Target, a Uma2 family endonuclease from Nocardioidaceae: MGYWPGDEESAMSVVLPAGPGPWTVDDLPESTVPVELVDGKFVVNPAPAPRHQLVSARLVALLDRLGFAGRVVAASDVIFDPHNSRQPDVLVAAPGVDLWDGPALTPQEIVLAVEIVSPSSVTTDRVLKPAQYAAAGIGGYWRIDIEPRLVLTAYVLQRGDDVYTETGTWTHGERVTLAEPLDVTFELTELRR

Starting minibinder, 63 residues: SFDYDLDIKRDGNTYTIRDKDGSTLEVTRNDDGSTTVKLDGEFKDLDERNEVLNEVLEDLYQQ

The predicted pose of the binder on its target:
């Protein structure tokens, strides 16, 4: 979902269907704020701050240049089952997935999910989402912290596992080198330029 | 549910939830049965805010 630079305030609204739930993915509203579904309950998030959007945009451009053009998207819905959906900040689709077809992806169509985190959602981004993504078989997960400094923590799903293994942590000024799920090397500072 | 450090008020079909920094979550059951959720500012604890959202939704549609 998009950010509206130049708006006076961060005030946003969304219209949800009747009742407290449980809801399904068919009930997801169109919204200017990210809306996820967790066990049939809506999770409504604020629009990302400009610094978050800048890191997200830089990451998409970086991965595009590193050989993943046509497979990198921002803020796309991932449907796990009728009562569970997420909207990772950035994702990389598996080879051969047609991103021009359909409004949403499944976990089987994704090799990497990336969350660019804020201090207000620590438990969700450090515990809940990685557990959910690993259980669904998504090959990799990156957590990017922006405050107090830029840190990328990478996780990989080992063959046969249903929990992630941390493979590295890099901070500003360091060179990221990873073999899985993507074979990449880049300066982490590229996400702040 | 958890004890929240939030100011929660109901007026008719509308709940207004405010944190100490002035951020607000306003939840209204509309005449057509849908719910309008308005967000202003950024709550310090988003997990807590979303728990409260779902609790007030349950209460608004109970009666």
């Amino acid at each position: 979902m998009g950010y509206w630079p130049g708006d006076e305030e961060s005030a946003m609204s969304v219209v949800l269907p009747a009742g407290p739930g449980p809801w399904t993915v068919d009930d997801l509203p169109e919204s200017t704020v990210p809306v996820e579904l967790v066990d049939g309950k809506f999770v409504v998030n604020p629009a990302p701050a400009p610094r978050h959007q800048l890191v997200s945009a830089r990451l998409v451009a970086l991965l595009d240049r590193l050989g993943f053009a046509g497979r990198v998207v921002a803020a796309s819905d991932v449907i796990f089952d009728p009562h569970n959906s997420r909207q990772p900040d950035v994702l990389v689709a598996a080879p051969g997935v047609d991103l021009w077809d359909g409004p949403a992806l499944t976990p089987q169509e994704i090799v990497l999910a990336v969350e660019i985190v804020s201090p207000s959602s620590v438990t969700t981004d450090r515990v809940l989402k990685p557990a959910q993504y690993a259980a669904a078989g998504i090959g990799g997960y990156w957590r990017i912290d922006i405050e107090p400094r830029l840190v990328l923590t990478a996780y990989v799903l080992q063959r046969g596992d249903d929990v992630y293994t941390e493979t590295g942590t890099w901070t500003h000024g360091e060179r990221v080198t990873l073999a899985e799920p993507l074979d990449v090397t880049f300066e982490l500072t590229e996400l702040r330029r | 549910s958890f004890d929240y450090d939030l100011d929660i008020k109901r007026d008719g079909n509308t709940y207004t939830i405010r944190d100490k920094d002035g951020s607000t979550l306003e939840v209204t059951r509309n005449d057509d049965g849908s719910t309008t959720v308005k967000l202003d500012g950024e709550f310090k604890d988003l997990d807590e805010r979303n728990e409260v959202l779902n609790e007030v939704l349950e209460d608004l549609y109970q009666q």

The site has two parts. Binder strand 4 pairs with a target strand, with T35, V37 and L39 making backbone hydrogen bonds to target L16, V14 and M12. Binder helix 1 runs along the target's K41 to P46 segment, reaching target S120 and T124 at one end and W23 and the A18 to P20 loop at the other. All structures and binding effects described here, however plausible, are computed predictions rather than measurements. Each round makes a substitution in the template, the best design so far.

Round 1 tries V37->F in strand 4, where the valine pairs with the backbone of target V14 and rests against target L16. The variant comes out far behind in the prediction. It cannot be placed reliably on the target, so no contacts explain the result, though the ring may be too large for the space.

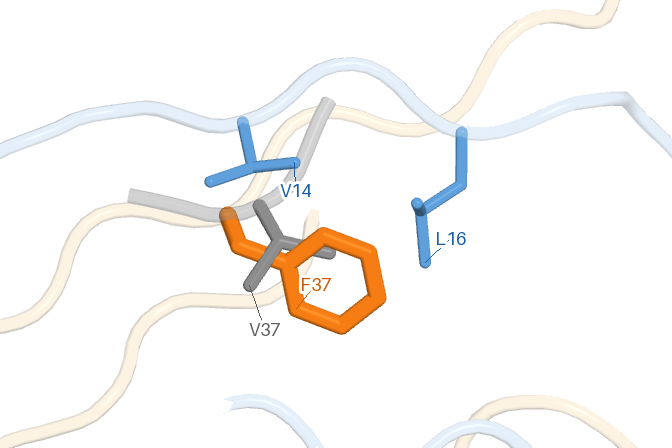
V37->F with target V14 and L16, showing the old side chain in gray, the new one in orange and target residues in blue. These views use one predicted model apiece and draw its polar contacts as dashes; only those that persist from model to model count as bonds in the text.

Round 2 makes K38->F at the next strand position, whose lysine lies against target S13. Predicted binding is essentially unchanged, and the starting design remains the template. The phenylalanine only grazes target A11, M12 and S13, suggesting that this side chain contributes little.

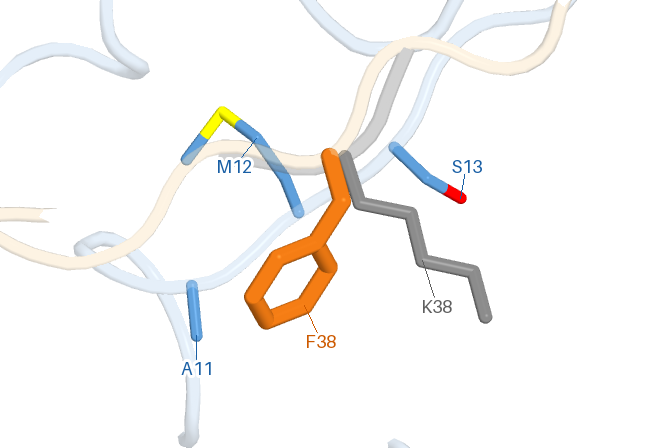
K38->F with target A11, M12 and S13.

In round 3, K44->E reverses the charge of a binder loop residue that just brushes target S120. It scores level with the template and is not kept. The glutamate makes the same marginal contact, while binder D40 loses its packing against target A11. Charge here seems unimportant.

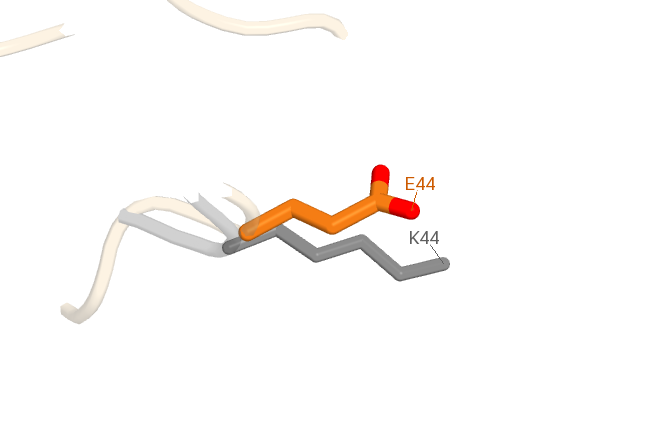
K44->E, with no target residue close enough to be drawn.

Round 4 turns to helix 1 with R49->K. The arginine hydrogen-bonds to the backbone of target V44. This substitution is predicted to boost binding and enters the template. Lysine keeps that bond and adds one to target N45; binder N50 also bonds to N45, and binder L39 settles against target N45 and P46. The shorter side chain probably fits this polar cluster better while retaining the positive charge.

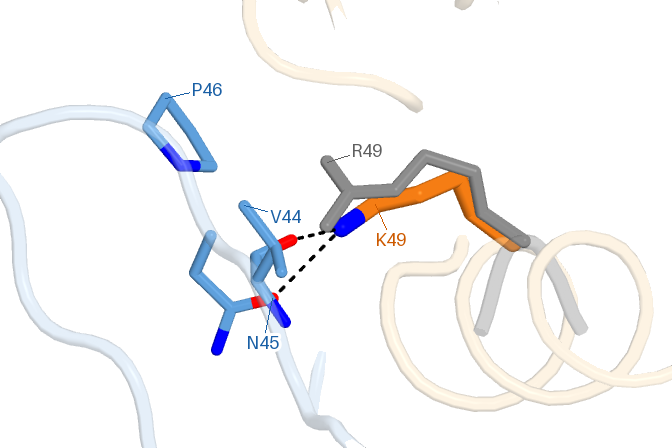
R49->K with target V44, N45 and P46.

Round 5 tests N50->D on the template carrying K49. The helix asparagine touches target V43 and hydrogen-bonds to target N45 and the V44 backbone. The modelled interaction gets weaker. Aspartate retains only the V43 contact, and binder K49 loses its bond to N45, although binder L46 and L57 gain packing elsewhere. The likely cause is that a carboxylate cannot donate hydrogen bonds as the amide does.

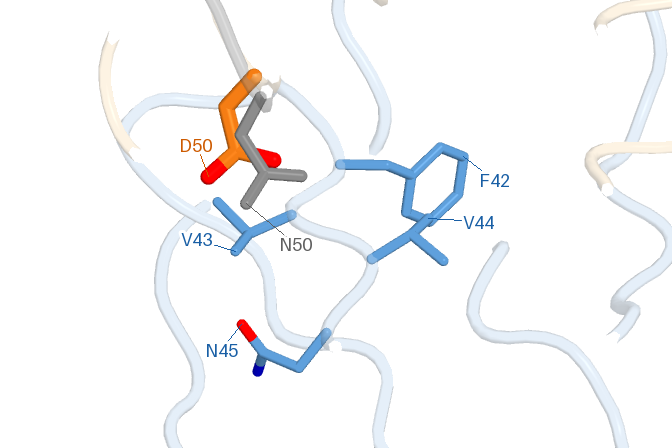
N50->D with target F42, V43, V44 and N45.

Round 6 introduces L53->I a turn further along the helix, where leucine sits against target V44. The predicted effect is strongly negative. Isoleucine finds no lasting contact with the target, and binder L39 and K49 both lose interactions with target N45. Despite its equal size, it branches closer to the backbone and probably lacks the right shape to reach V44.

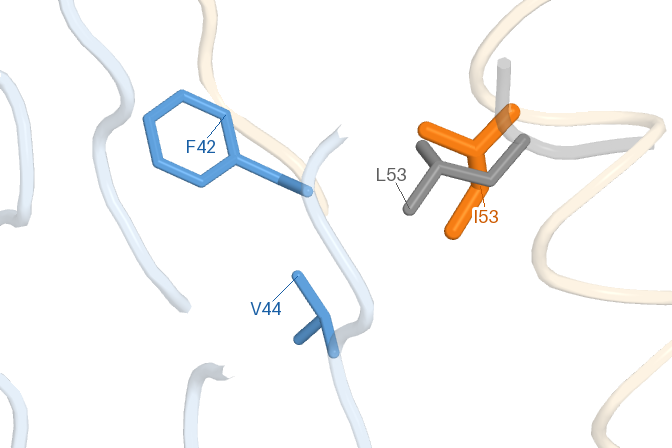
L53->I with target F42 and V44.

Round 7 returns to strand 4 with L39->N. The leucine pairs with the backbone of target M12 and packs against target M12, N45 and P46. The prediction hardly moves, so leucine stays. Asparagine preserves both the pairing and the packing with M12, which suggests that leucine's contacts with N45 and P46 are dispensable.

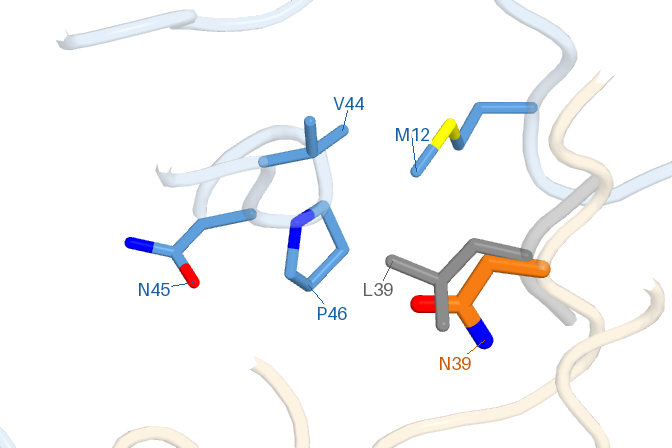
L39->N with target M12, V44, N45 and P46.

Round 8 replaces the same leucine, with its contacts to target M12, N45 and P46, through L39->Y. This variant scores below the template. Tyrosine holds on to M12 and P46 but not N45; binder K49 also loses its bond to N45, and binder E58 its contact with target P20. Since the smaller asparagine is tolerated, the ring's bulk may be disturbing its neighbours.

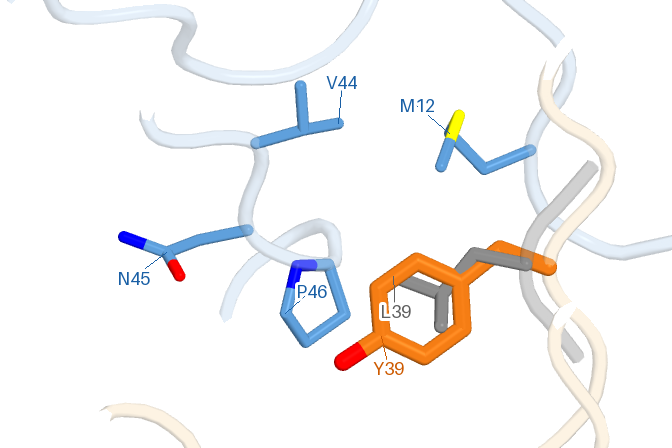
L39->Y with target M12, V44, N45 and P46.

In round 9, N50->S shortens the helix residue that touches target V43 and bonds to target V44 and N45. The substitution is predicted to diminish binding sharply. Serine only skims target F42 and V43, and binder L39 and K49 lose their interactions with N45. Aspartate at least keeps the V43 packing, so both the reach and the amide of asparagine appear to matter.

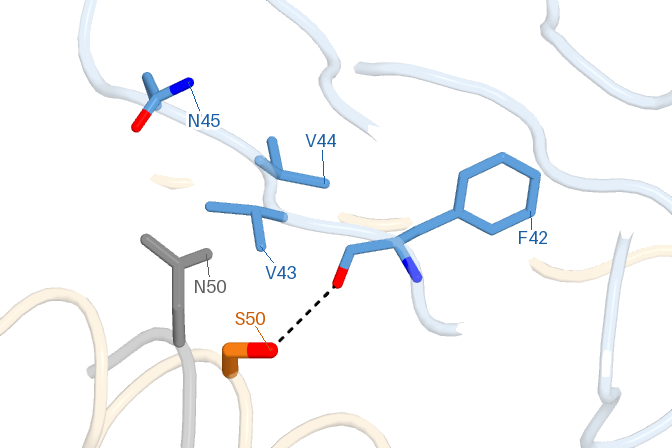
N50->S with target F42, V43, V44 and N45.

Round 10 repeats V37->F, now with K49 present. The valine still pairs with target V14 and leans on target L16. The design scores far below the template and again has no dependable bound arrangement. Crowding between the paired strands remains a reasonable guess, without contacts to confirm it.

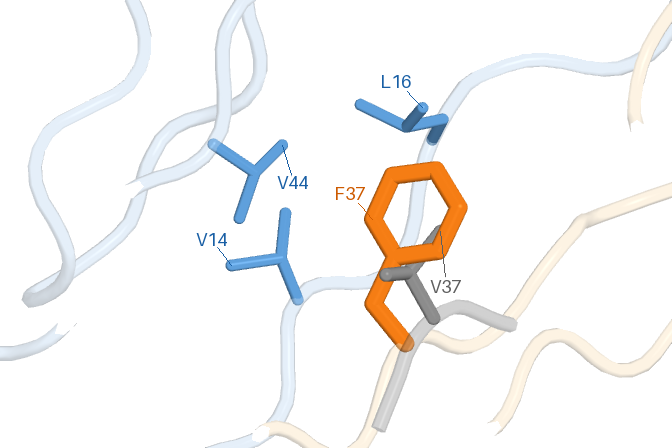
V37->F with target V14, L16 and V44.

Round 11 makes L53->V, trimming the helix leucine that meets target V44. The modelled interaction gets much weaker. Valine does not stay in contact with the target, and binder K49 loses its bond to target N45, though binder L57 picks up target P20. As with isoleucine, a beta-branched side chain seems unable to span the gap, and it may also suit the helix less well.

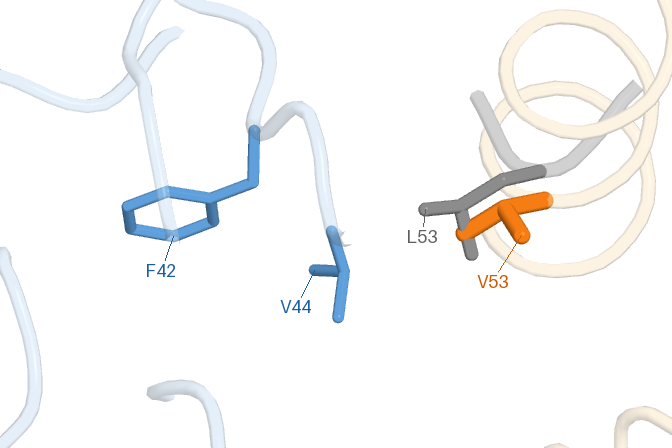
L53->V with target F42 and V44.

With L53->K, round 12 puts a long, charged side chain in place of that leucine beside target V44. It comes out behind in the prediction, though by less than isoleucine or valine. Lysine hydrogen-bonds to the backbone of target F42 instead of packing against V44. New packing appears at binder V37, K38 and F43, but binder L46 and K49 lose their bonds to the target backbone, and binder L39 its packing against target M12. Lysine's reach may partly make up for the missing hydrophobic fit.

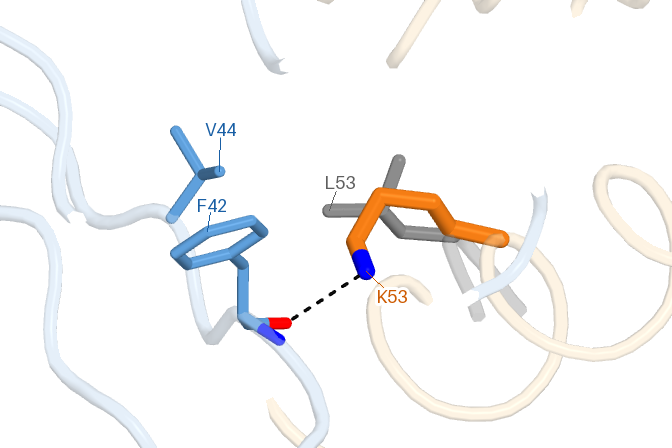
L53->K with target F42 and V44.

Round 13 tries T35->Y in strand 4, where threonine makes a backbone hydrogen bond with target L16. The variant comes out ahead in the prediction, and Y35 joins K49 in the template. Tyrosine keeps the pairing, lies against target P17 and hydrogen-bonds to the backbone of target G19. Elsewhere, binder E42 gains a bond to target S120 and binder L57 meets target L16, while binder E58 and Y61 give up target P20 and A18, respectively. The benefit plausibly comes from the ring and hydroxyl engaging a loop beyond threonine's reach.

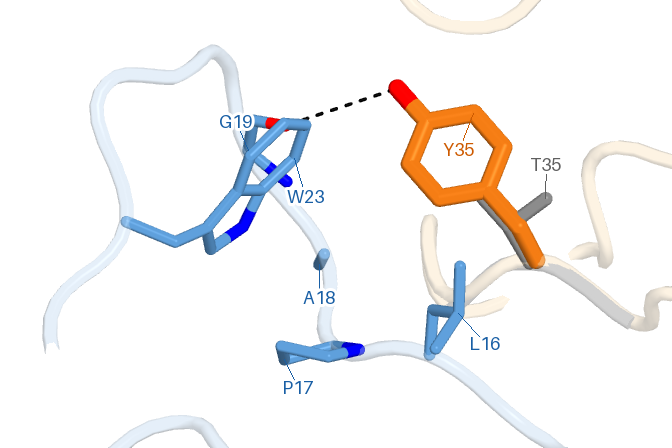
T35->Y with target L16, P17, A18, G19 and W23.

Round 14 applies E42->D to a binder loop residue that touches target P46 and hydrogen-bonds to target S120. The predicted effect is neutral, and glutamate is retained. The shorter aspartate loses the bond and only brushes P46, so these contacts probably add little.

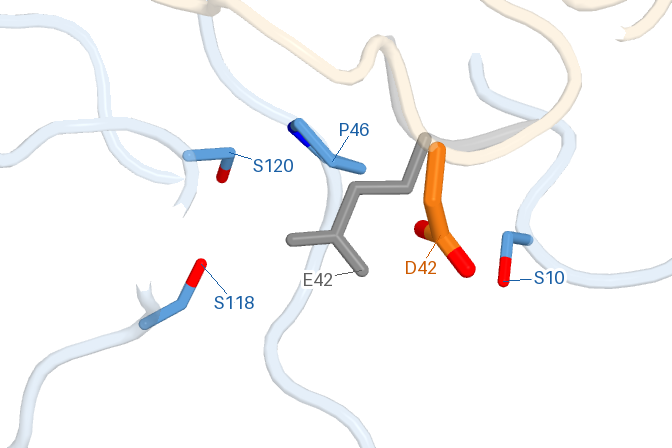
E42->D with target S10, P46, S118 and S120.

Round 15 revisits K44->E on the template carrying Y35 and K49, where the loop lysine still scarcely reaches target S120. The two designs score about the same, and the template stands. The new glutamate is equally peripheral, and binder E42 loses its bond to S120, a further hint that this bond is expendable.

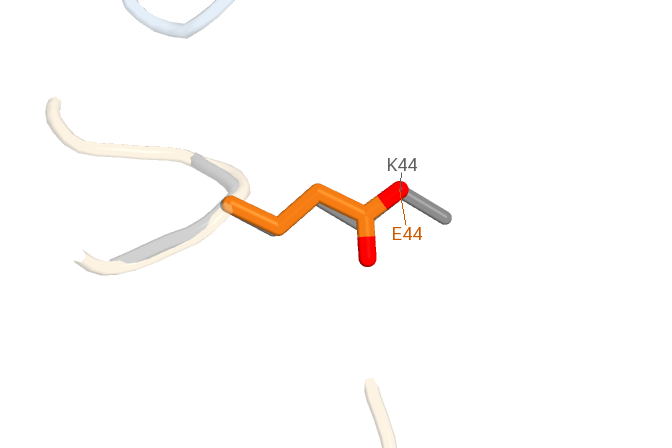
K44->E, with no target residue near enough to appear.

The best design overall is T35->Y/R49->K, which scores far above the start and has a confidently predicted interface: SFDYDLDIKRDGNTYTIRDKDGSTLEVTRNDDGSYTVKLDGEFKDLDEKNEVLNEVLEDLYQQ

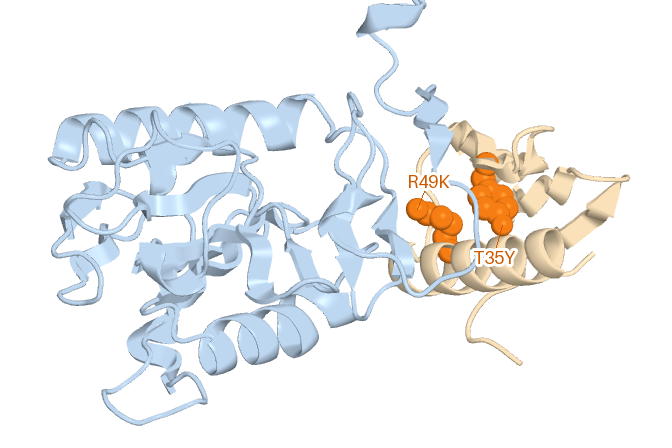
The whole final complex, with the target in pale blue, the binder in pale orange and the side chains of T35->Y/R49->K as orange spheres.

Against this target, the predictions favor a binder that pairs a strand with target M12 to L16 and lays a helix along target K41 to P46. On the binder strand, they favor tyrosine at 35 to engage target P17 and G19, a compact valine at 37, and a medium-sized residue such as leucine or asparagine at 39. On the binder helix, they favor lysine at 49 and asparagine at 50 for hydrogen bonds to target N45 and the V44 backbone, with leucine at 53 packed against V44. Binder L46, D47, N54, L57 and Y61 extend the modelled interface, but their preferences are untested.

The substitutions to avoid, by the same predictions, are phenylalanine at 37, tyrosine at 39, an acid or a short hydroxyl side chain at 50, and beta-branched residues or lysine at 53. Several of these also break the bond from binder K49 to target N45, so that cluster is worth checking after any nearby change. Binder positions 38, 42 and 44 appear indifferent to the substitutions tried.